How can a small helical protein meet a surface that is oily in one place and charged in another? The target, a DUF1617 family protein from Ligilactobacillus, offers aromatic rings, arginines and polar amides along its helices and a neighboring loop. A binder has to cover the nonpolar parts without stranding polar groups away from water. All structures and binding effects here are computed, and none is measured.

Target sequence: MQTLEFKNYELAPIANFLGELKLKARASRGRSKLFKLIFDKNKEYNEELDDVRKAYYETDGNGNFKMENGDRVLKKGGDVGKLNAELQEVMNEKAVINCTEYLEKFNALYQELLDYPYELDNQTALIYDLLMDELEKLEKEGN

The starting binder, our first incumbent: NIIEEIKKARRDLREFIEDLKDLKKKVEEILKKSGSSSGLKLLFIIIQISQAIQEVEDLIDLLLEIEKEERKK

Predicted complex (target, then binder):
């Protein structure tokens, strides 16, 4: 399988990490392409979160959330605890990125990041590890 | 009281979301005008604003849950 897999809530942190990298030309093109793919998946993720909310909050005839006194209007019998559990479930679902067209670019990104020359703090190190685990998996699959 | 404090926090957070949405629109307009040379950096800014909006939306939903729990006492 020629894919990268991340949890939805990891998409934006990985994109932020990618956006700050200084890379040589081919790795930079790989970074830019991966960033755009993650951007699109993050947009889908945000739309899914709003779709879940629409099951619990009232909407108007245009599909916008109904507002009263600065608050959204909970549907009769709406269970906010179940809403928050469903939102967390969506946050933990896998976003799958098809990499077939970009294998050489993503491998170049992986190779340059193997010898990343800068210190990583705890938060950045976790994001680096998540990205590198997926890129390593992709490289080992050899396609 | 605690219920009213929670309600005020949700309203303040909702106002903050509207400011973030306005900022996002401004960045999207800049993206349309700038052409390709700044496009990736502007998309980076847009994803950061979108993440902030969703995090605040999550806080508002959690504060509503906390209010409902307080009312059961």
């Amino acid at each position: 399988m020629q894919t990268l897999e991340f949890k939805n809530y990891e998409l934006a942190p990985i994109a932020n990490f990618l956006g700050e990298l200084k890379l040589k030309a081919r790795a930079s093109r790989g970074r830019s392409k991966l960033f755009k793919l993650i951007f699109d998946k993050n947009k889908e993720y945000n739309e899914e979160l709003d779709d879940v909310r629409k099951a619990y909050y009232e909407t108007d005839g245009n599909g916008n959330f109904k507002m009263e006194n600065g608050d959204r209007v909970l549907k009769k019998g709406g269970d906010v605890g179940k809403l928050n559990a469903e939102l967390q479930e969506v946050m933990n679902e896998k976003a799958v990125i098809n990499c077939t067209e970009y294998l050489e670019k993503f491998n170049a990104l992986y190779q340059e990041l193997l010898d990343y020359p800068y210190e990583l703090d705890n938060q950045t190190a976790l994001i680096y590890d998540l990205l590198m685990d997926e890129l390593e998996k992709l490289e080992k699959e050899g396609n | 009281n605690i219920i009213e404090e929670i309600k005020k926090a949700r309203r303040d957070l909702r106002e903050f979301i509207e400011d973030l949405k306005d900022l996002k629109k401004k960045v999207e307009e800049i993206l349309k005008k700038s052409g390709s040379s700044s496009g990736l950096k502007l998309l980076f800014i847009i994803i950061q604003i979108s993440q902030a909006i969703q995090e605040v939306e999550d806080l508002i939903d959690l504060l509503l849950e906390i209010e409902k729990e307080e009312r059961k006492k």

## A shorter side chain at 65

What does E65N do, on the binder's second helix? It is predicted to bind worse. Glu65 rests against the target's Val80 and Gly81 and hydrogen-bonds to its Asn84. Asn65 keeps no stable contact, probably because it is too short.

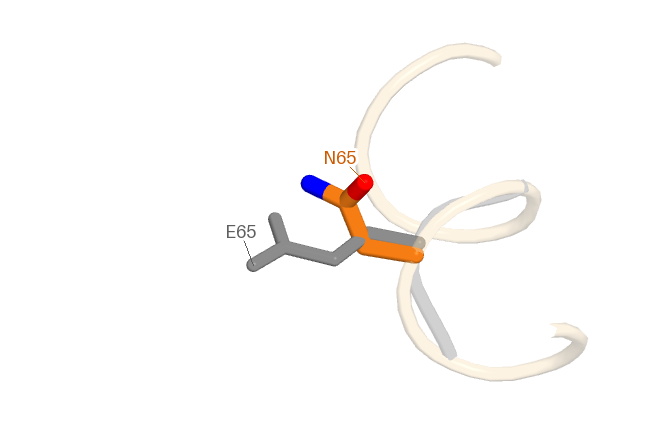
E65N, with the old binder overlaid on the new pose, shows the old side chain in gray and the new in orange, with no target residue (blue in these close-ups) near enough to draw. Throughout, dashed lines are the polar contacts of just the one model drawn; a bond that most other predictions lack is treated as absent in the text.

## Basic residues at 14 and 65

How does R14K + E65R fare? Predicted binding is greatly reduced. On the first helix, Lys14 trades an awkward closeness to the target's like-charged Arg72 for a salt bridge with its Asp71. But Arg65 finds no lasting partner, and the binder's Asp61 loses hydrogen bonds to the target's Tyr57 and Asn84. Those losses may outweigh the new bridge.

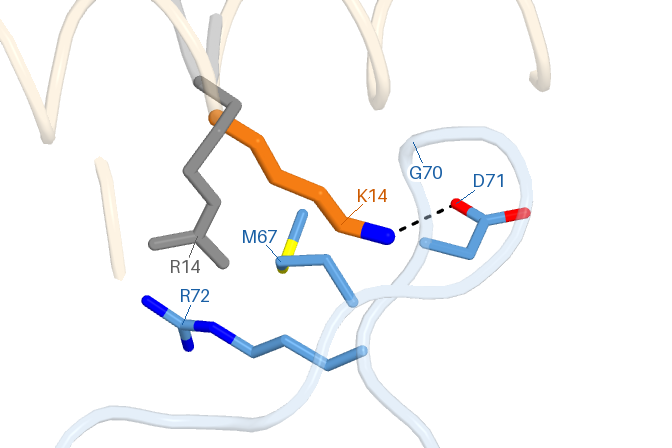
R14K is shown with target Met67, Gly70, Asp71 and Arg72.

## Positions 47, 62 and 65

What about I47V + L62Y + E65K? This variant scores below the incumbent. The smaller Val47 keeps the target's Phe35 and Phe39 but exchanges Asn42 for Ala12. Position 62 only grazes target Asn84 either way, while Lys65 touches that residue without glutamate's hydrogen bond. No single edit can be blamed.

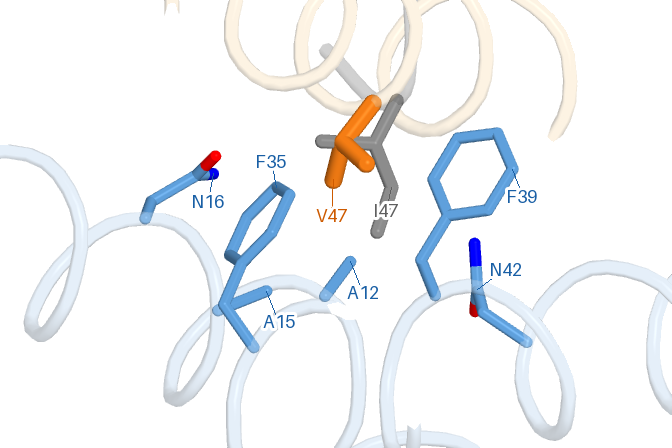
I47V is shown with target Ala12, Phe35, Phe39 and Asn42.

## An amide and a phenyl ring

Can the interface take I47Q + D61F? The predicted effect is strongly negative, and no reliable pose emerges. Gln47 replaces the hydrocarbon lying against the target's Phe35 and Phe39, while Phe61 cannot form aspartate's salt bridge with target Arg53. Either mismatch could be responsible.

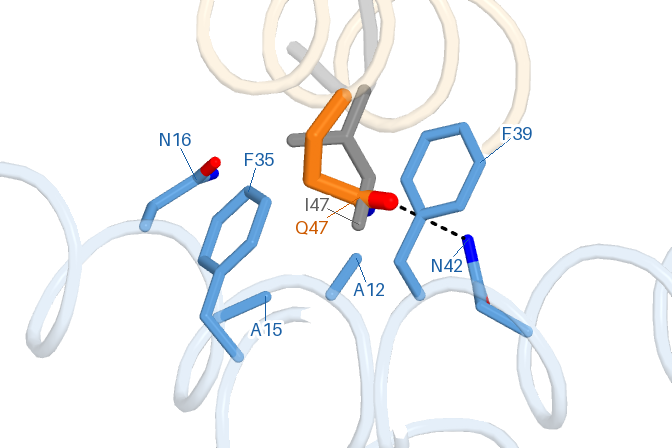
I47Q is shown with target Phe35, Phe39 and Asn42.

## Positions 10, 51 and 64

Where does R10K + Q51F + L64I lead? It is computed to be highly unfavorable, with no trustworthy placement of the binder. In the incumbent, Arg10 pairs with target Asp71, Gln51 meets target Ala12, and Leu64 lies against target Tyr57 and Val80. Phenylalanine might crowd the Ala12 surface, but that is conjecture.

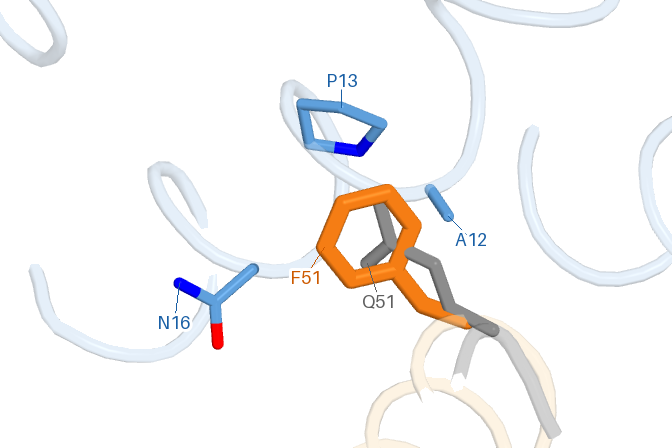
Q51F is shown with target Ala12, Pro13 and Asn16.

## Tryptophan at 43

What happens with L43W alone? Predicted binding is reduced. Leu43 touches the target's Phe39, and Trp43 extends to its Phe35 and Lys36 as well. The contacts do not explain the result, a reminder that touching more need not mean fitting better.

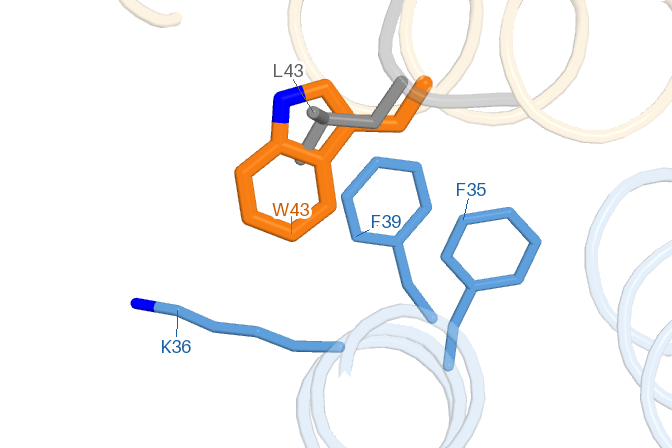
L43W is shown with target Phe35, Lys36 and Phe39.

## Methionine and tyrosines

How does Q54M + L62Y + L64Y compare? It scores far below the incumbent and has no dependable pose. Met54 removes the amide that hydrogen-bonds to the target's Arg53, and Tyr64 brings bulk and a hydroxyl to leucine's place by target Tyr57 and Val80. Their effects cannot be separated from that of the peripheral Tyr62.

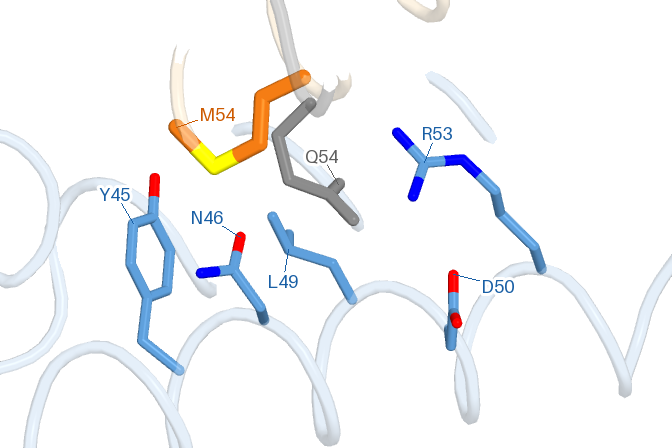
Q54M is shown with target Asn46, Leu49 and Arg53.

## Proline and leucine in the second helix

What follows from L43P + S50L? The variant is predicted to bind worse. Pro43 still meets the target's Phe39, and Leu50 lies against its Asn46, which serine hardly reaches. Proline lacks a backbone NH and may distort the helix. Farther along, the binder's Leu64 loses target Tyr57.

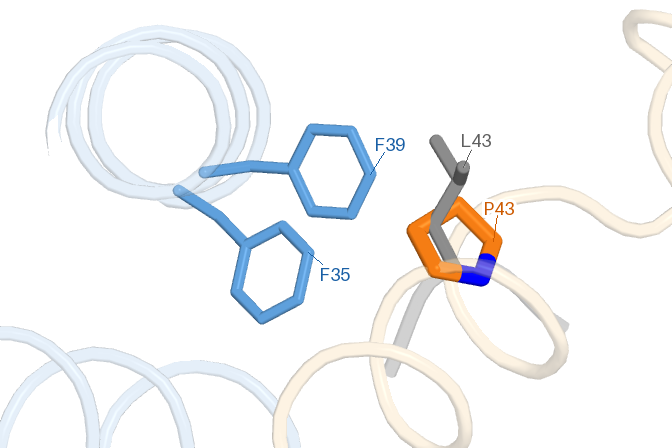
L43P is shown with target Phe35 and Phe39.

## An amide and an indole

And I47Q + D61W? Predicted binding is sharply reduced, with no credible pose. Again a polar group replaces isoleucine at the target's phenylalanines, and a ring replaces the charged partner of its Arg53. Since both positions change once more, we still cannot apportion the loss.

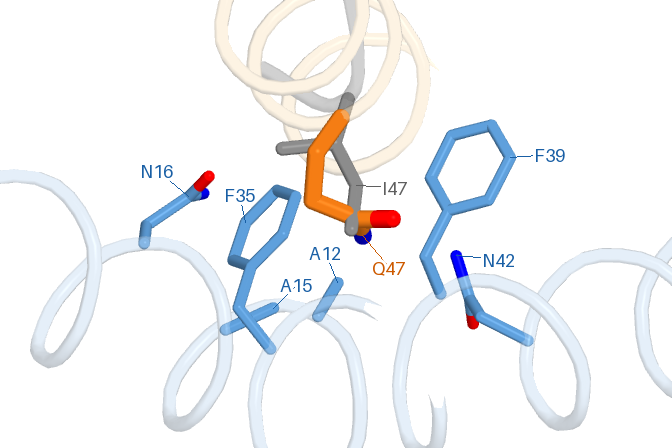
I47Q, here from the variant containing D61W, is shown with target Phe35, Phe39 and Asn42.

## Charges at 11 and 65

What does R11E + E65Q bring? Predicted binding is improved, and this becomes the incumbent. Gln65 has glutamate's length and preserves its contacts with target Val80, Gly81 and Asn84, now without a charge. Position 11 only brushes the target's loop near Asn69, before and after. Altered electrostatics may help, though neither edit is isolated.

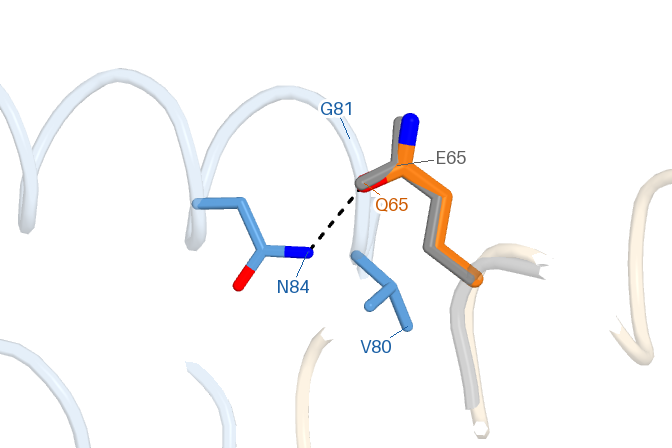
E65Q is shown with target Val80, Gly81 and Asn84.

## Threonine at 44

What comes of F44T, made on this incumbent? It is predicted to bind better and is carried forward. Phe44 touches the target's Gly19 and Phe35. Thr44 keeps only Phe35, while the binder's Leu40 gains target Arg31. Perhaps the smaller side chain lets this end of the helix settle more comfortably.

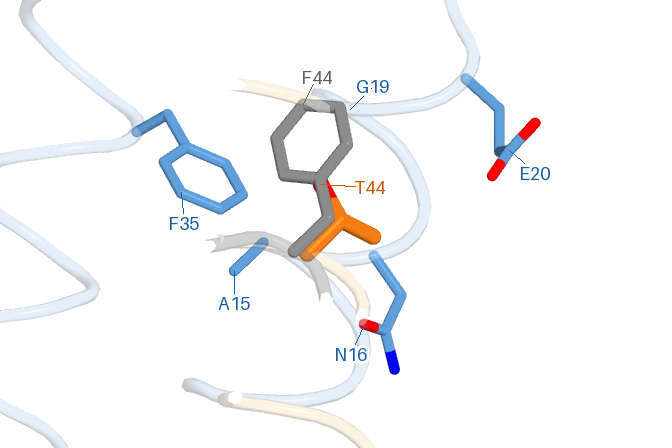
F44T is shown with target Asn16, Gly19 and Phe35.

## Positions 11, 58 and 64

How does E11W + D58Q + L64E perform? The predicted effect is negative. Trp11 reaches the target's Gly70, and Glu64 gives up target Val80 for a hydrogen bond to its Tyr57 and a salt bridge with its Arg72. Gln58 touches target Met91 but forfeits the bridge to Arg53. The new pairings apparently fail to repay the losses.

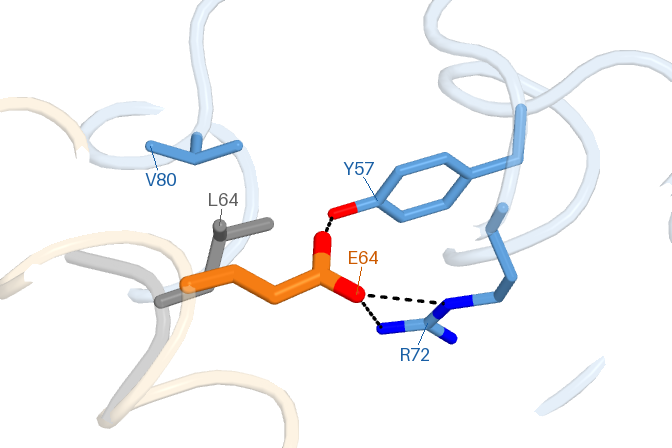
L64E is shown with target Tyr57, Arg72 and Val80.

## Positions 40, 48 and 57

What should we expect of L40K + Q48L + E57Y? It is computed to be very unfavorable. Lys40 swaps leucine's contacts with target Arg31 and Phe35 for a hydrogen bond to target Ser32. Leu48 touches target Asn16, as glutamine does. The binder's new Tyr57 lies against target Arg53 and Arg72 but cannot make glutamate's salt bridge with the latter. Lost nonpolar contact and lost charge pairing may both contribute.

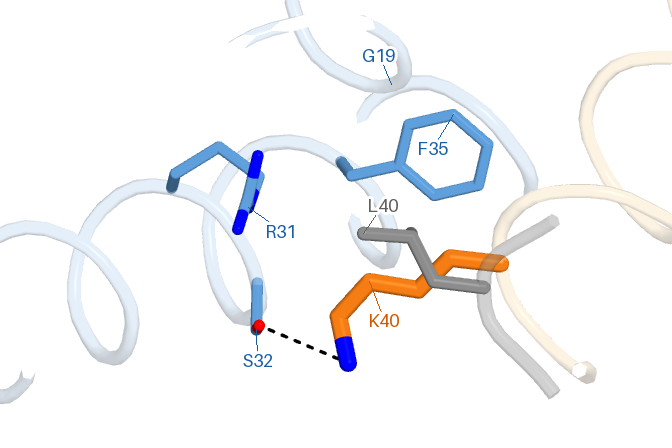
L40K is shown with target Arg31, Ser32 and Phe35.

## Positions 10, 57 and 61

What is the effect of R10K + E57Y + D61H? The variant is predicted to bind much worse. Lys10 maintains the bridge to target Asp71. However, the binder's Tyr57 drops the bridge to target Arg72, and His61 hydrogen-bonds to target Asn84 while abandoning the target's Arg53 and Tyr57. Removing acids that face arginines is the likely cost.

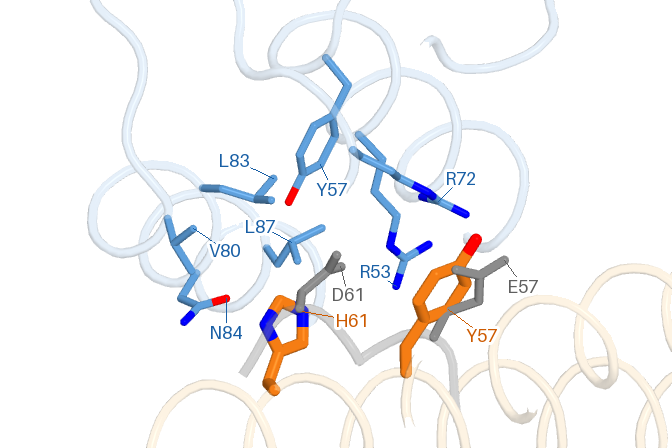
D61H + E57Y is shown with target Arg53, Tyr57, Arg72 and Asn84.

## Around the target's loop

Where does E11V + L64F + K68Q land? It scores above the incumbent and replaces it. Phe64 keeps leucine's contacts with target Tyr57 and Val80 and adds Arg72 and Leu74. Where Lys68 scarcely reaches the target, Gln68 rests on its Val80 and hydrogen-bonds to the backbone of Gly78 and Val80. Val11 stays marginal. A closer fit to the loop plausibly explains the gain, which belongs to the edits jointly.

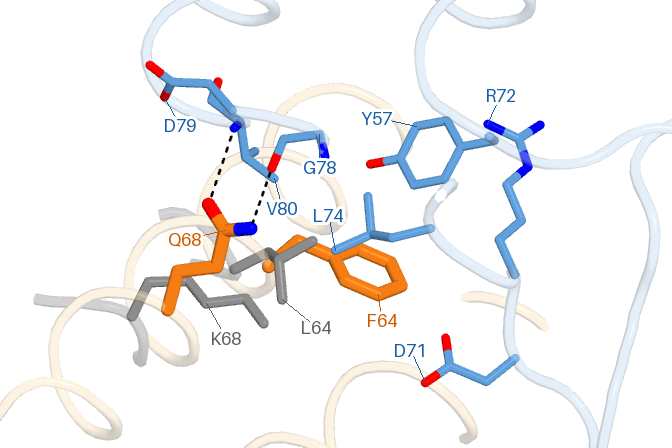
L64F + K68Q is shown with target Tyr57, Arg72, Leu74, Gly78 and Val80.

## Lysine at 47

What does I47K do by itself? Predicted binding is drastically reduced, and the pose becomes uncertain. The incumbent's Ile47 sits against the target's Ala12 and Phe39, where a charge would probably be costly to bury. This suggests that Gln47 also contributes to the earlier losses.

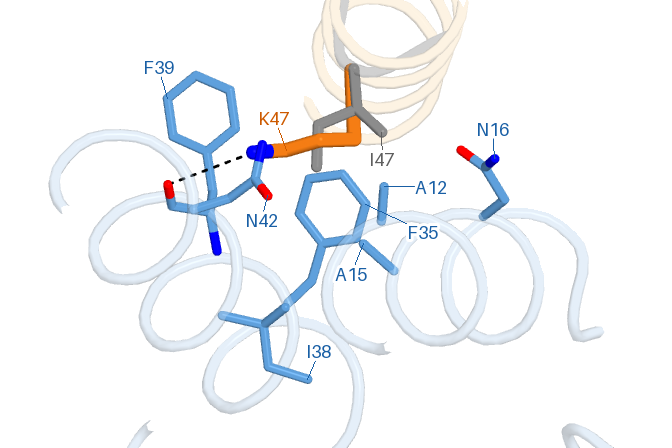
I47K is shown with target Ala12, Phe35 and Phe39.

## What the target asks for

The best design carries R11V + F44T + L64F + E65Q + K68Q relative to the start. It is predicted to bind far better, with a confidently modelled interface.

Final sequence: NIIEEIKKARVDLREFIEDLKDLKKKVEEILKKSGSSSGLKLLTIIIQISQAIQEVEDLIDLLFQIEQEERKK

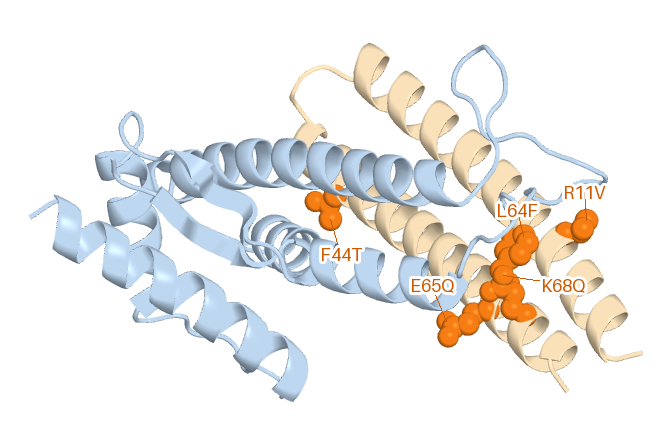
The final complex shows the target in pale blue, the binder in pale orange and the side chains that differ from the start as orange spheres.

Around the target's Phe35 and Phe39, the predictions favor aliphatic side chains on the binder: Leu40, Leu43, Ile46 and especially Ile47, with a small threonine at 44. They disfavor tryptophan at 43 and lysine at 47 in single edits, and glutamine at 47 and proline at 43 in combinations.

In the middle, they favor keeping the binder's acidic Glu57, Asp58 and Asp61 opposite the target's Arg72 and Arg53, with Gln54 hydrogen-bonding to Arg53. Every variant that replaces one of these is predicted to bind worse, though always with other edits present.

At the target's loop, the favored binder places Phe64 against Tyr57, Arg72, Leu74 and Val80, Gln68 against the backbone, and Arg10 against Asp71. Binder position 65 appears to need a side chain long enough to hydrogen-bond to target Asn84, such as glutamine, rather than a shorter or positively charged one.